# A minibinder on the surface of a prolyl isomerase

Let's start with a phenylalanine. It sits on a short helix of our target, a peptidyl-prolyl cis-trans isomerase from a Nitrospirota bacterium, and offers its aromatic ring to an 81-residue minibinder. All the structures here, and every effect on binding, come from prediction; nothing has been measured at the bench.

Here is the target: MTLFDRLPWFAPLFLGAIFFSASTVSSAPADKTNSPSSSKPDKLEPSSSHEPGKSIVIETDRGRFTINVFPDAAPKTVARFTELMKKGFYNGLTFHRIAQKFLIQGGDPSGDGTGGSGQKIQAEFNEKKHMTGTVGMARTREPDSADSQFYICLEPQPFLDGKYTVFGQVTEGLEVLPKIQEHDVIRRMAVRTSSTATPSPPTP

And here is the starting binder: MKEVTLELTEEQVEILKEAMKNPKPLDGNAPSELLVALSKIDPKIGSFIHDLLYDPNKEPEIVEEKKEGDKVIVKVREKEN

Predicted structure:
Amino acid sequence: MTLFDRLPWFAPLFLGAIFFSASTVSSAPADKTNSPSSSKPDKLEPSSSHEPGKSIVIETDRGRFTINVFPDAAPKTVARFTELMKKGFYNGLTFHRIAQKFLIQGGDPSGDGTGGSGQKIQAEFNEKKHMTGTVGMARTREPDSADSQFYICLEPQPFLDGKYTVFGQVTEGLEVLPKIQEHDVIRRMAVRTSSTATPSPPTP
Amino acid sequence: MKEVTLELTEEQVEILKEAMKNPKPLDGNAPSELLVALSKIDPKIGSFIHDLLYDPNKEPEIVEEKKEGDKVIVKVREKEN
Repeated sequence: MTLFDRLPWFAPLFLGAIFFSASTVSSAPADKTNSPSSSKPDKLEPSSSHEPGKSIVIETDRGRFTINVFPDAAPKTVARFTELMKKGFYNGLTFHRIAQKFLIQGGDPSGDGTGGSGQKIQAEFNEKKHMTGTVGMARTREPDSADSQFYICLEPQPFLDGKYTVFGQVTEGLEVLPKIQEHDVIRRMAVRTSSTATPSPPTP
Repeated sequence: MKEVTLELTEEQVEILKEAMKNPKPLDGNAPSELLVALSKIDPKIGSFIHDLLYDPNKEPEIVEEKKEGDKVIVKVREKEN
């Protein structure tokens, strides 16, 4: 049994310049970048353009972004992701893996790709394509092994289509994704509320 | 698709061989970059190599490996049992 994403701490492989020829089946490896960061200003935005309960705001020190989830496409995954979010499980976890021009990955309480919440989710492979900002569940080689770790695509990744549970799409703050660096912290993850909320007076 | 012939650098061959030996899906950036690059050439090739490496019911093998100038030509398929 292999765990999904595990980062070795020793020196990574280095890449030369990368270019592709349309006439070849060759490629060079890509660069690796890491940098820690943490802090985020505000949280809930009033907005009438998103359905309540289907949008999740993630706050990081690099900015905030919003994920629209797909409960019809991945009902068990969305339910579990939302449950963990409402418990505060994701708050303080990191984006422990950054793969440039591919994806960012986070949601591991161990911070090294080996951990999870302790409850696996049945695979919900579906017809959603992996595009820029597509959100899916990390897993081991076992199809039914997703737990709490998720990834967000930085570019289209069609070779993942139908092989991972896609459960969401970044709809706002796409420009934040390439700024995220290794070990950046999820300061808060929360359901986006509508603009109809009435603010309460402050209490002492 | 039963097999594929790839034109790789020596470094990419070593990345492929290491991923075959220790197949952890999306483990580290080097195997991911190889898969992304193969997929940009042809998504079916990226998908095929992804499954050879990470489908637990498959075992990849390199059945030909030949240096051709600055590149290495490798033929990769599912190992038969």

That phenylalanine is target F159. Helix 2 of the binder lays L35, V36 and S39 against it, while helix 3 reaches target K163 and Y164. Binder loops on either side of these helices make backbone hydrogen bonds to target R97 and R141. Each swap changes a binder residue, and we compare each variant with the current lead, the best design up to that point.

## Helices 2 and 3 around the aromatic patch

We begin in helix 2 with S39→E, which is predicted to impair binding severely. The serine rests against target F159, and with glutamate there, the calculation cannot place the binder with confidence. A likely reason is that a longer, charged side chain fits poorly against the ring, where it would have to shed water with little in return.

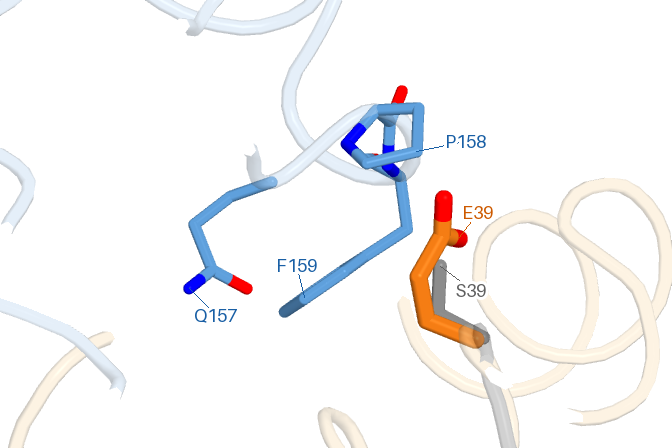
The S39→E swap laid onto the earlier pose, with the old side chain in gray, the new one in orange, and target Q157, P158 and F159 in blue. These views use one predicted model apiece and draw its polar contacts as dashes; the text counts only contacts that most of the models share.

Now take two swaps in the same helix, E33→Y and A37→S. The modelled interface improves. Where glutamate has no lasting partner, tyrosine lies against target A99 and hydrogen-bonds to the backbone of target Q100, and the binder shifts. Position 37 makes no stable contact either way. The tyrosine's ring and hydroxyl offer a plausible explanation, but we cannot separate the two swaps. Both go into the current lead.

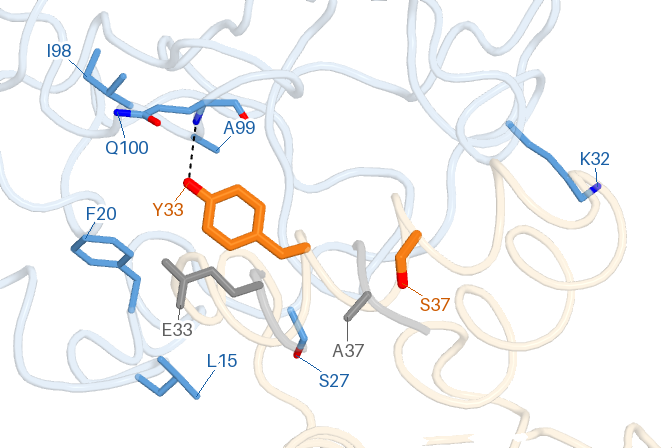
The E33→Y and A37→S swaps, with target residues including I98, A99 and Q100.

Over in helix 3, S47→L ranks far lower. The serine touches target F159 and hydrogen-bonds to target K163, whereas the leucine variant has no reliable placement. Leucine might seem a good neighbor for an aromatic ring, but its side chain cannot make that hydrogen bond, and it probably crowds the site. We keep the serine.

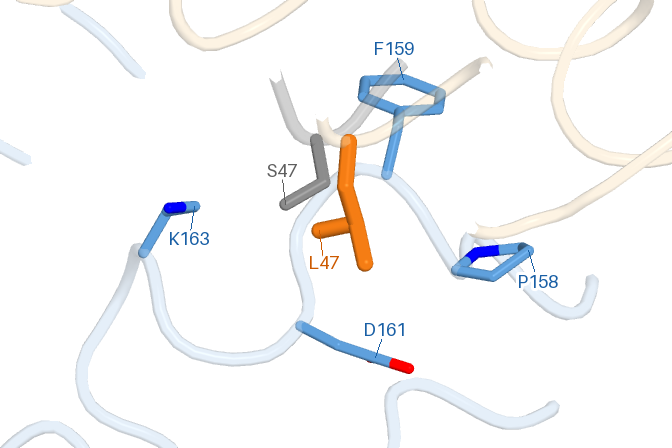
The S47→L swap beside target P158, F159, D161 and K163.

## The loop leading into helix 2

With D27→K, we have a design that is expected to be a stronger binder. The aspartate has no consistent contact with the target. The lysine forms a hydrogen bond to the backbone of target G113, and the binder adjusts its position. Lysine is long and ends in a hydrogen-bond donor, so it can presumably reach a backbone carbonyl that aspartate cannot use. K27 joins the current lead.

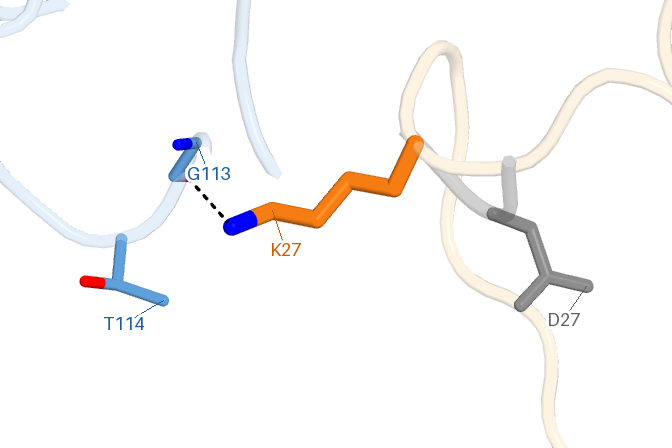
The D27→K swap near target G113 and T114, with the old binder laid onto the new pose.

## Helix 1 and the margins of the interface

In helix 1, E11→M is disfavored by the calculation. Both glutamate and methionine lean on target F4, near the start of the target chain, although the binder moves. Methionine usually suits an aromatic neighbor, and the contacts do not explain this result. E11 stays.

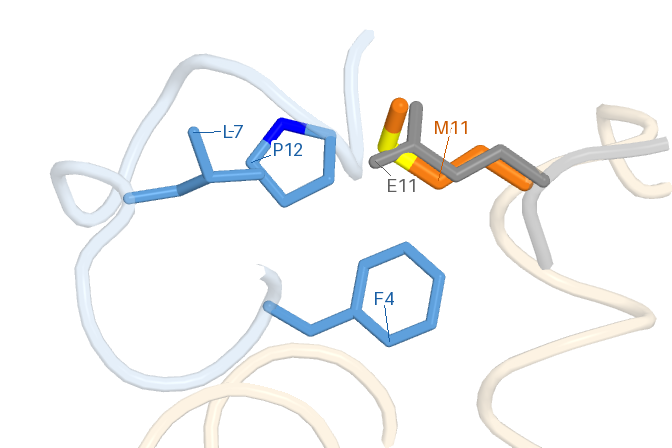
The E11→M swap with target F4, L7 and P12.

Next we combine T9→S, in a loop, with L38→E, in helix 2, and the modelled interface deteriorates sharply. Neither original residue holds a contact with the target, yet no convincing complex emerges. Perhaps L38 helps pack the binder itself and a charge disturbs that packing. That is only a guess, and the swap at position 9 may contribute. Neither is kept.

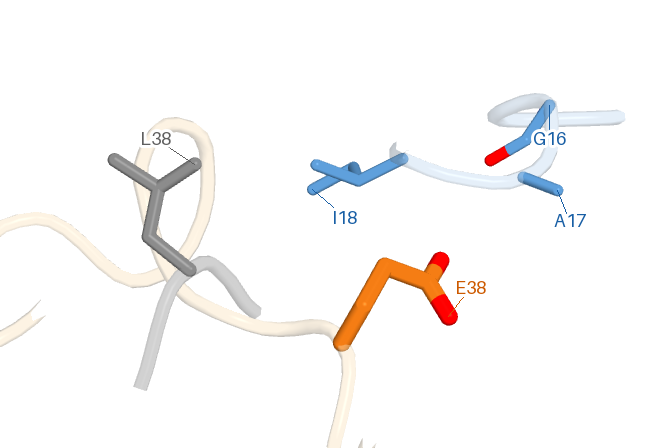
The L38→E swap laid onto the earlier pose, with target G16, A17 and I18.

What about I15→L, back in helix 1? It ranks lower. Isoleucine touches target F4, while leucine loses that contact as the binder shifts. The two side chains have the same atoms but branch at different points, so shape may matter here beyond being hydrophobic. The current lead retains I15.

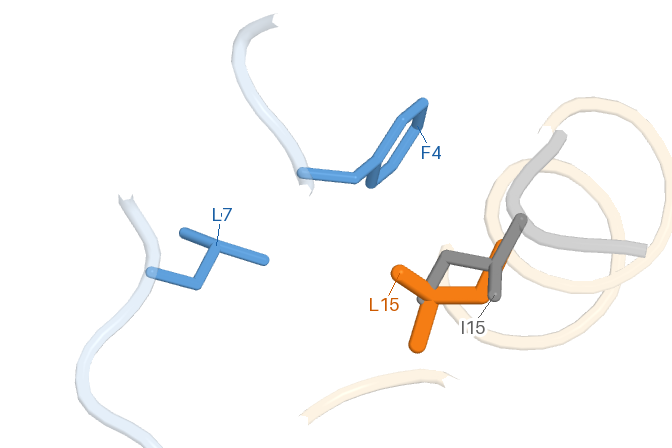
The I15→L swap with target F4 and L7.

At the binder's N-terminus, M1→L leaves predicted binding about the same. Neither side chain engages the target for long, which fits a tolerant chain end. Elsewhere, binder P56 picks up a contact with target R141, without evident benefit. We stay with methionine.

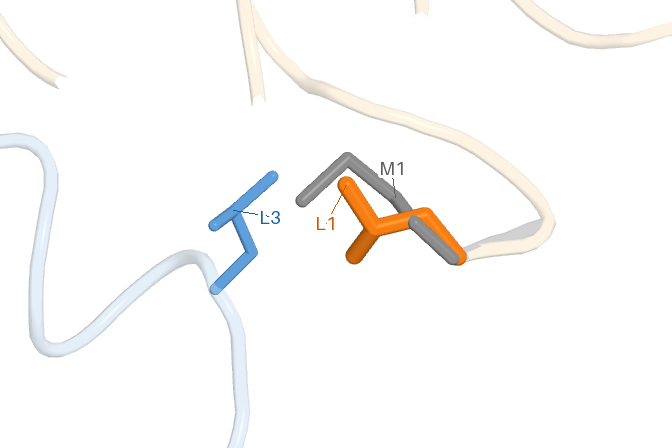
The M1→L swap near target L3, with the old binder laid onto the new pose.

In helix 2, I41→K ranks about level with the current lead. Position 41 has no regular partner on the target before or after. The binder shifts, and its P56 again meets target R141. This position seems able to accept a charge, but the swap is not carried forward.

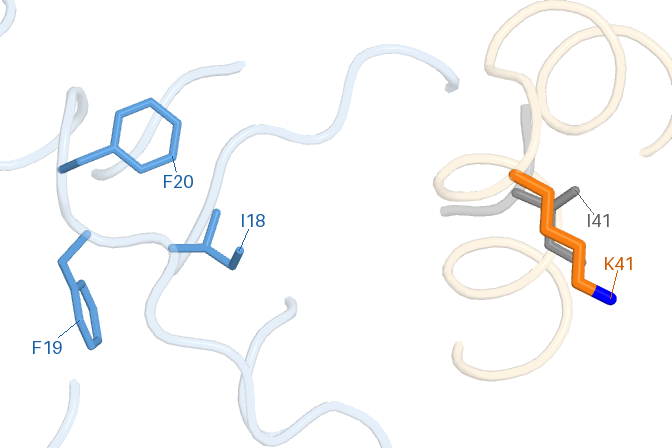
The I41→K swap with target I18, F19 and F20.

## The central helices and the target's arginines

Now we pair Y33→H with L35→R, both in helix 2. This variant is expected to be a much weaker binder. In the current lead, Y33 engages target A99 and Q100, and L35 lies against target F159. After the swaps, the binder's placement is uncertain. Histidine has less reach than tyrosine, and arginine brings a charge to a hydrophobic contact, so either or both could be responsible. We leave them behind.

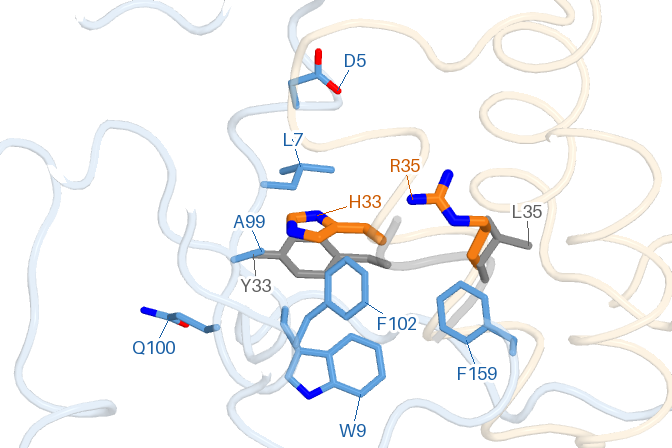
The Y33→H and L35→R swaps laid onto the earlier pose, with target residues including A99, Q100, F102 and F159.

Consider K2→N, near the N-terminus, together with L53→F, in helix 3. The calculation strongly disfavors the pair. Position 2 has no persistent target contact in either form. L53 only grazes target R141, and F53 makes a backbone hydrogen bond to it, but the binder now sits in a different pose. The bulkier ring may disturb the original arrangement, though the pair leaves that open. Notice that a new hydrogen bond need not mean a better interface. The current lead stands.

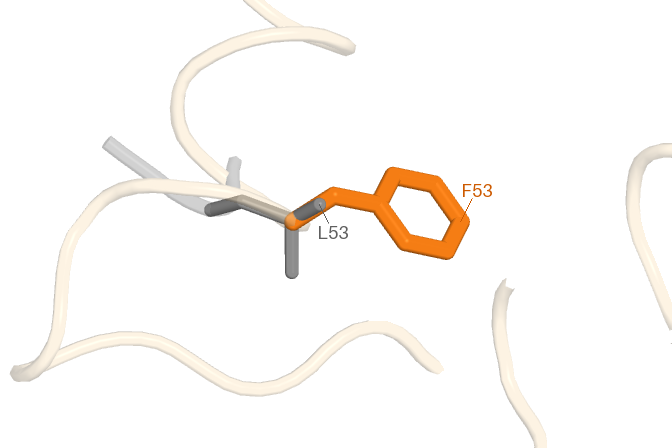
The L53→F swap, with no target residue close enough to be drawn.

Early in helix 2, S32→D is predicted to improve binding. Serine hydrogen-bonds to target R97 and touches target F102. Aspartate keeps the contact with the ring and turns the hydrogen bond into a salt bridge. As the pose shifts, binder L26 loses its contact with target A138, and binder N29 loses its hydrogen bond to the backbone of target I98. Pairing a short acid with the arginine apparently outweighs those losses, and D32 enters the current lead.

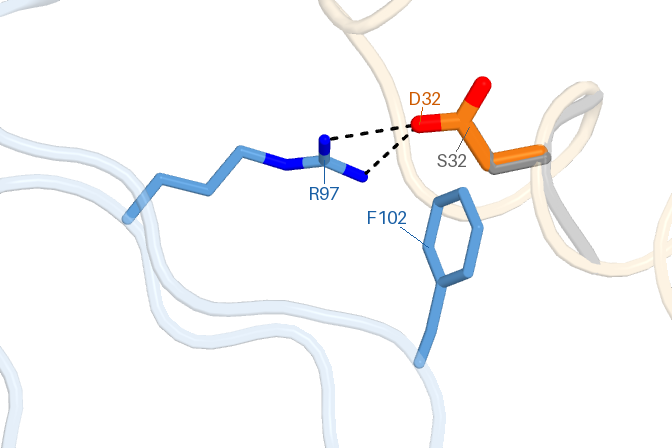
The S32→D swap with target R97 and F102, the old binder laid onto the new pose.

Two loop swaps come together in P23→I with D42→Q, and the variant ranks far lower. P23 rests against target R141, while D42 has no settled contact. With both replaced, the calculation finds no dependable pose. Proline restricts the backbone and may hold its loop in shape, and the aspartate may help start helix 3. We cannot tell which matters, and we keep both.

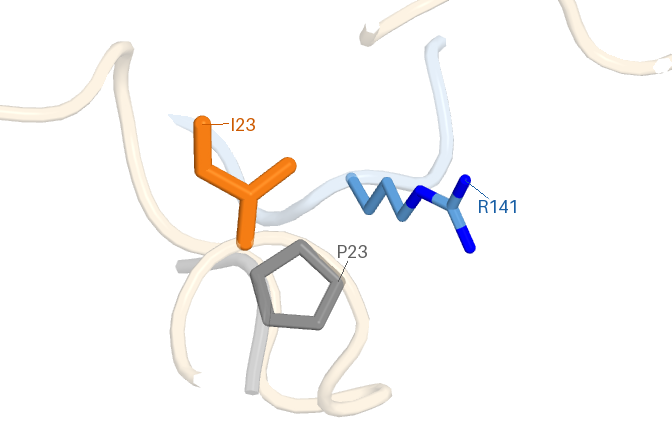
The P23→I swap laid onto the earlier pose, beside target R141.

Returning to helix 2, we make L35→G on its own. The modelled interface deteriorates badly. Leucine covers part of target F159, and without it the binder cannot be positioned with any certainty. Glycine removes the hydrophobic side chain and also tends to loosen a helix. Losing that nonpolar packing would fit the earlier arginine variant too. L35 remains.

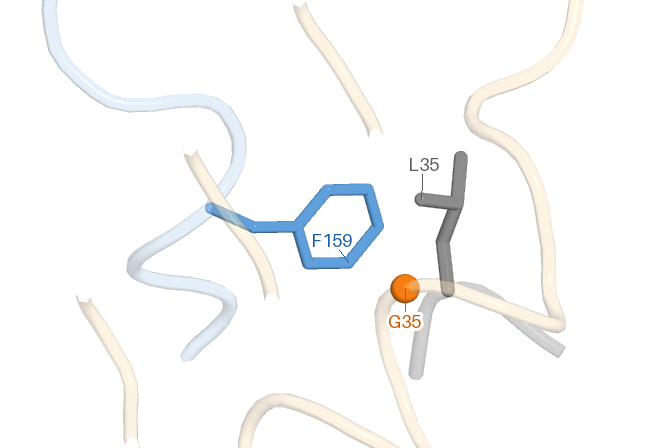
The L35→G swap laid onto the earlier pose, beside target F159.

Now S39→F in helix 2 comes with P56→D in the loop after helix 3, a combination predicted to impair binding greatly. The current lead has S39 against target F159 and P56 against target P143; the variant yields no trustworthy complex. Both replacements we have seen at position 39 are larger than serine, which suggests limited room. Here, though, exchanging a rigid proline for an acid could also be costly. Neither swap goes forward.

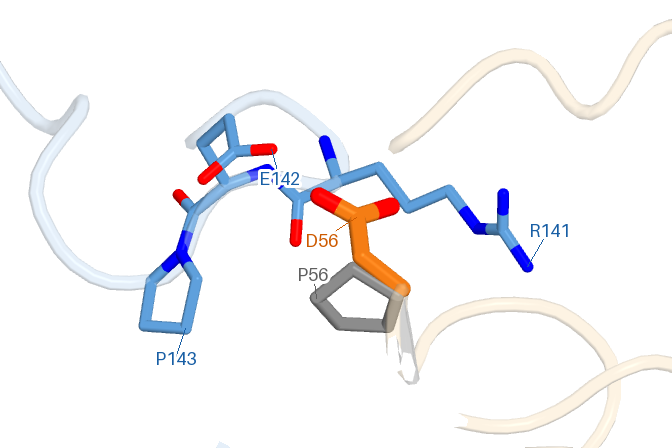
The P56→D swap laid onto the earlier pose, with target R141, E142 and P143.

Take the helix 2 neighbors D32→I and Y33→K. Together they are heavily disfavored by the calculation. Isoleucine still touches target F102 but cannot form the salt bridge to target R97, and lysine retains none of the tyrosine's contacts with target A99 and Q100. The binder shifts, its N29 loses a hydrogen bond to target R97, and its Y54 gains a backbone hydrogen bond to target R141. That gain seems too small to offset the losses, and the current lead is unchanged.

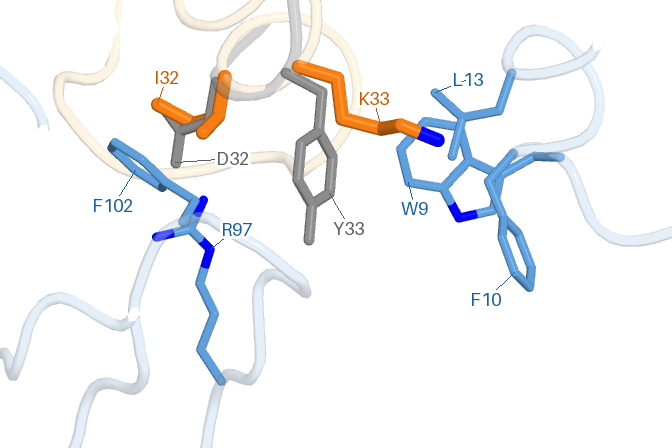
The D32→I and Y33→K swaps with target residues including W9, R97 and F102, the old binder laid onto the new pose.

With L26→I in the loop before helix 2 and Y33→F in the helix itself, we expect a far weaker binder. L26 makes a backbone hydrogen bond to target R97 and nestles among target F102, Y151 and Y164. In the shifted pose, isoleucine holds none of these contacts. F33 meets target L7 in place of A99 and Q100. Branching next to the backbone may spoil the fit at position 26, and phenylalanine lacks tyrosine's hydroxyl, but we cannot apportion the effect. Both swaps are dropped.

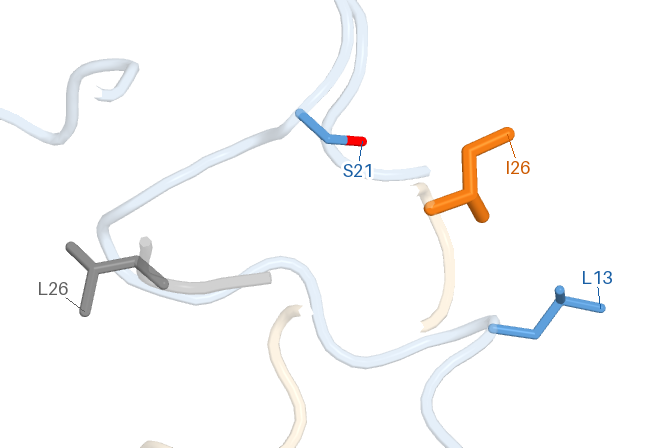
The L26→I swap with target L13 and S21, the old binder laid onto the new pose.

## The whole interface

The best design overall carries D27→K, S32→D, E33→Y and A37→S. It ranks far higher than the starting binder, and its interface is predicted with confidence.

Here is its sequence: MKEVTLELTEEQVEILKEAMKNPKPLKGNAPDYLLVSLSKIDPKIGSFIHDLLYDPNKEPEIVEEKKEGDKVIVKVREKEN

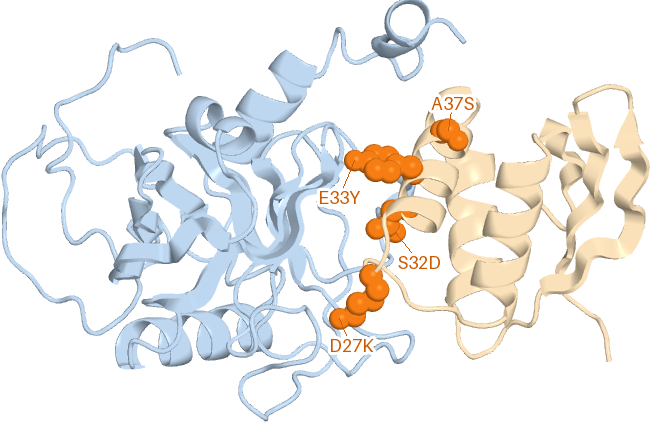
The whole final complex, with the target in pale blue, the binder in pale orange, and the side chains that differ from the start as orange spheres.

So what does this target want from a binder? The predictions favor a hydrophobic center, with binder L35 and V36 against target F159, and binder L26 among target F102, Y151 and Y164. Beside that center they favor small side chains, with serine at binder positions 39 and 47. Helix 3 adds polar partners: S47 and D51 for target K163, and H50 for target Y164.

Around this core, the calculation prefers a short acid at binder position 32 for target R97, and a long hydrogen-bond donor at 27 for the backbone of target G113. Tyrosine at 33 appears to suit target A99 and Q100, although that position only ever changes alongside another. The binder's loops bring prolines against the target stretch from T140 to P143, and backbone hydrogen bonds to target R97 and R141.

The predictions argue against larger side chains at binder positions 39 and 47, and against giving up the leucine at 35. Less directly, they caution against replacing the loop prolines or putting a charge at 38. Even exchanging leucine and isoleucine deserves care, because the modelled fit seems to depend on the shape of a side chain as well as its chemistry.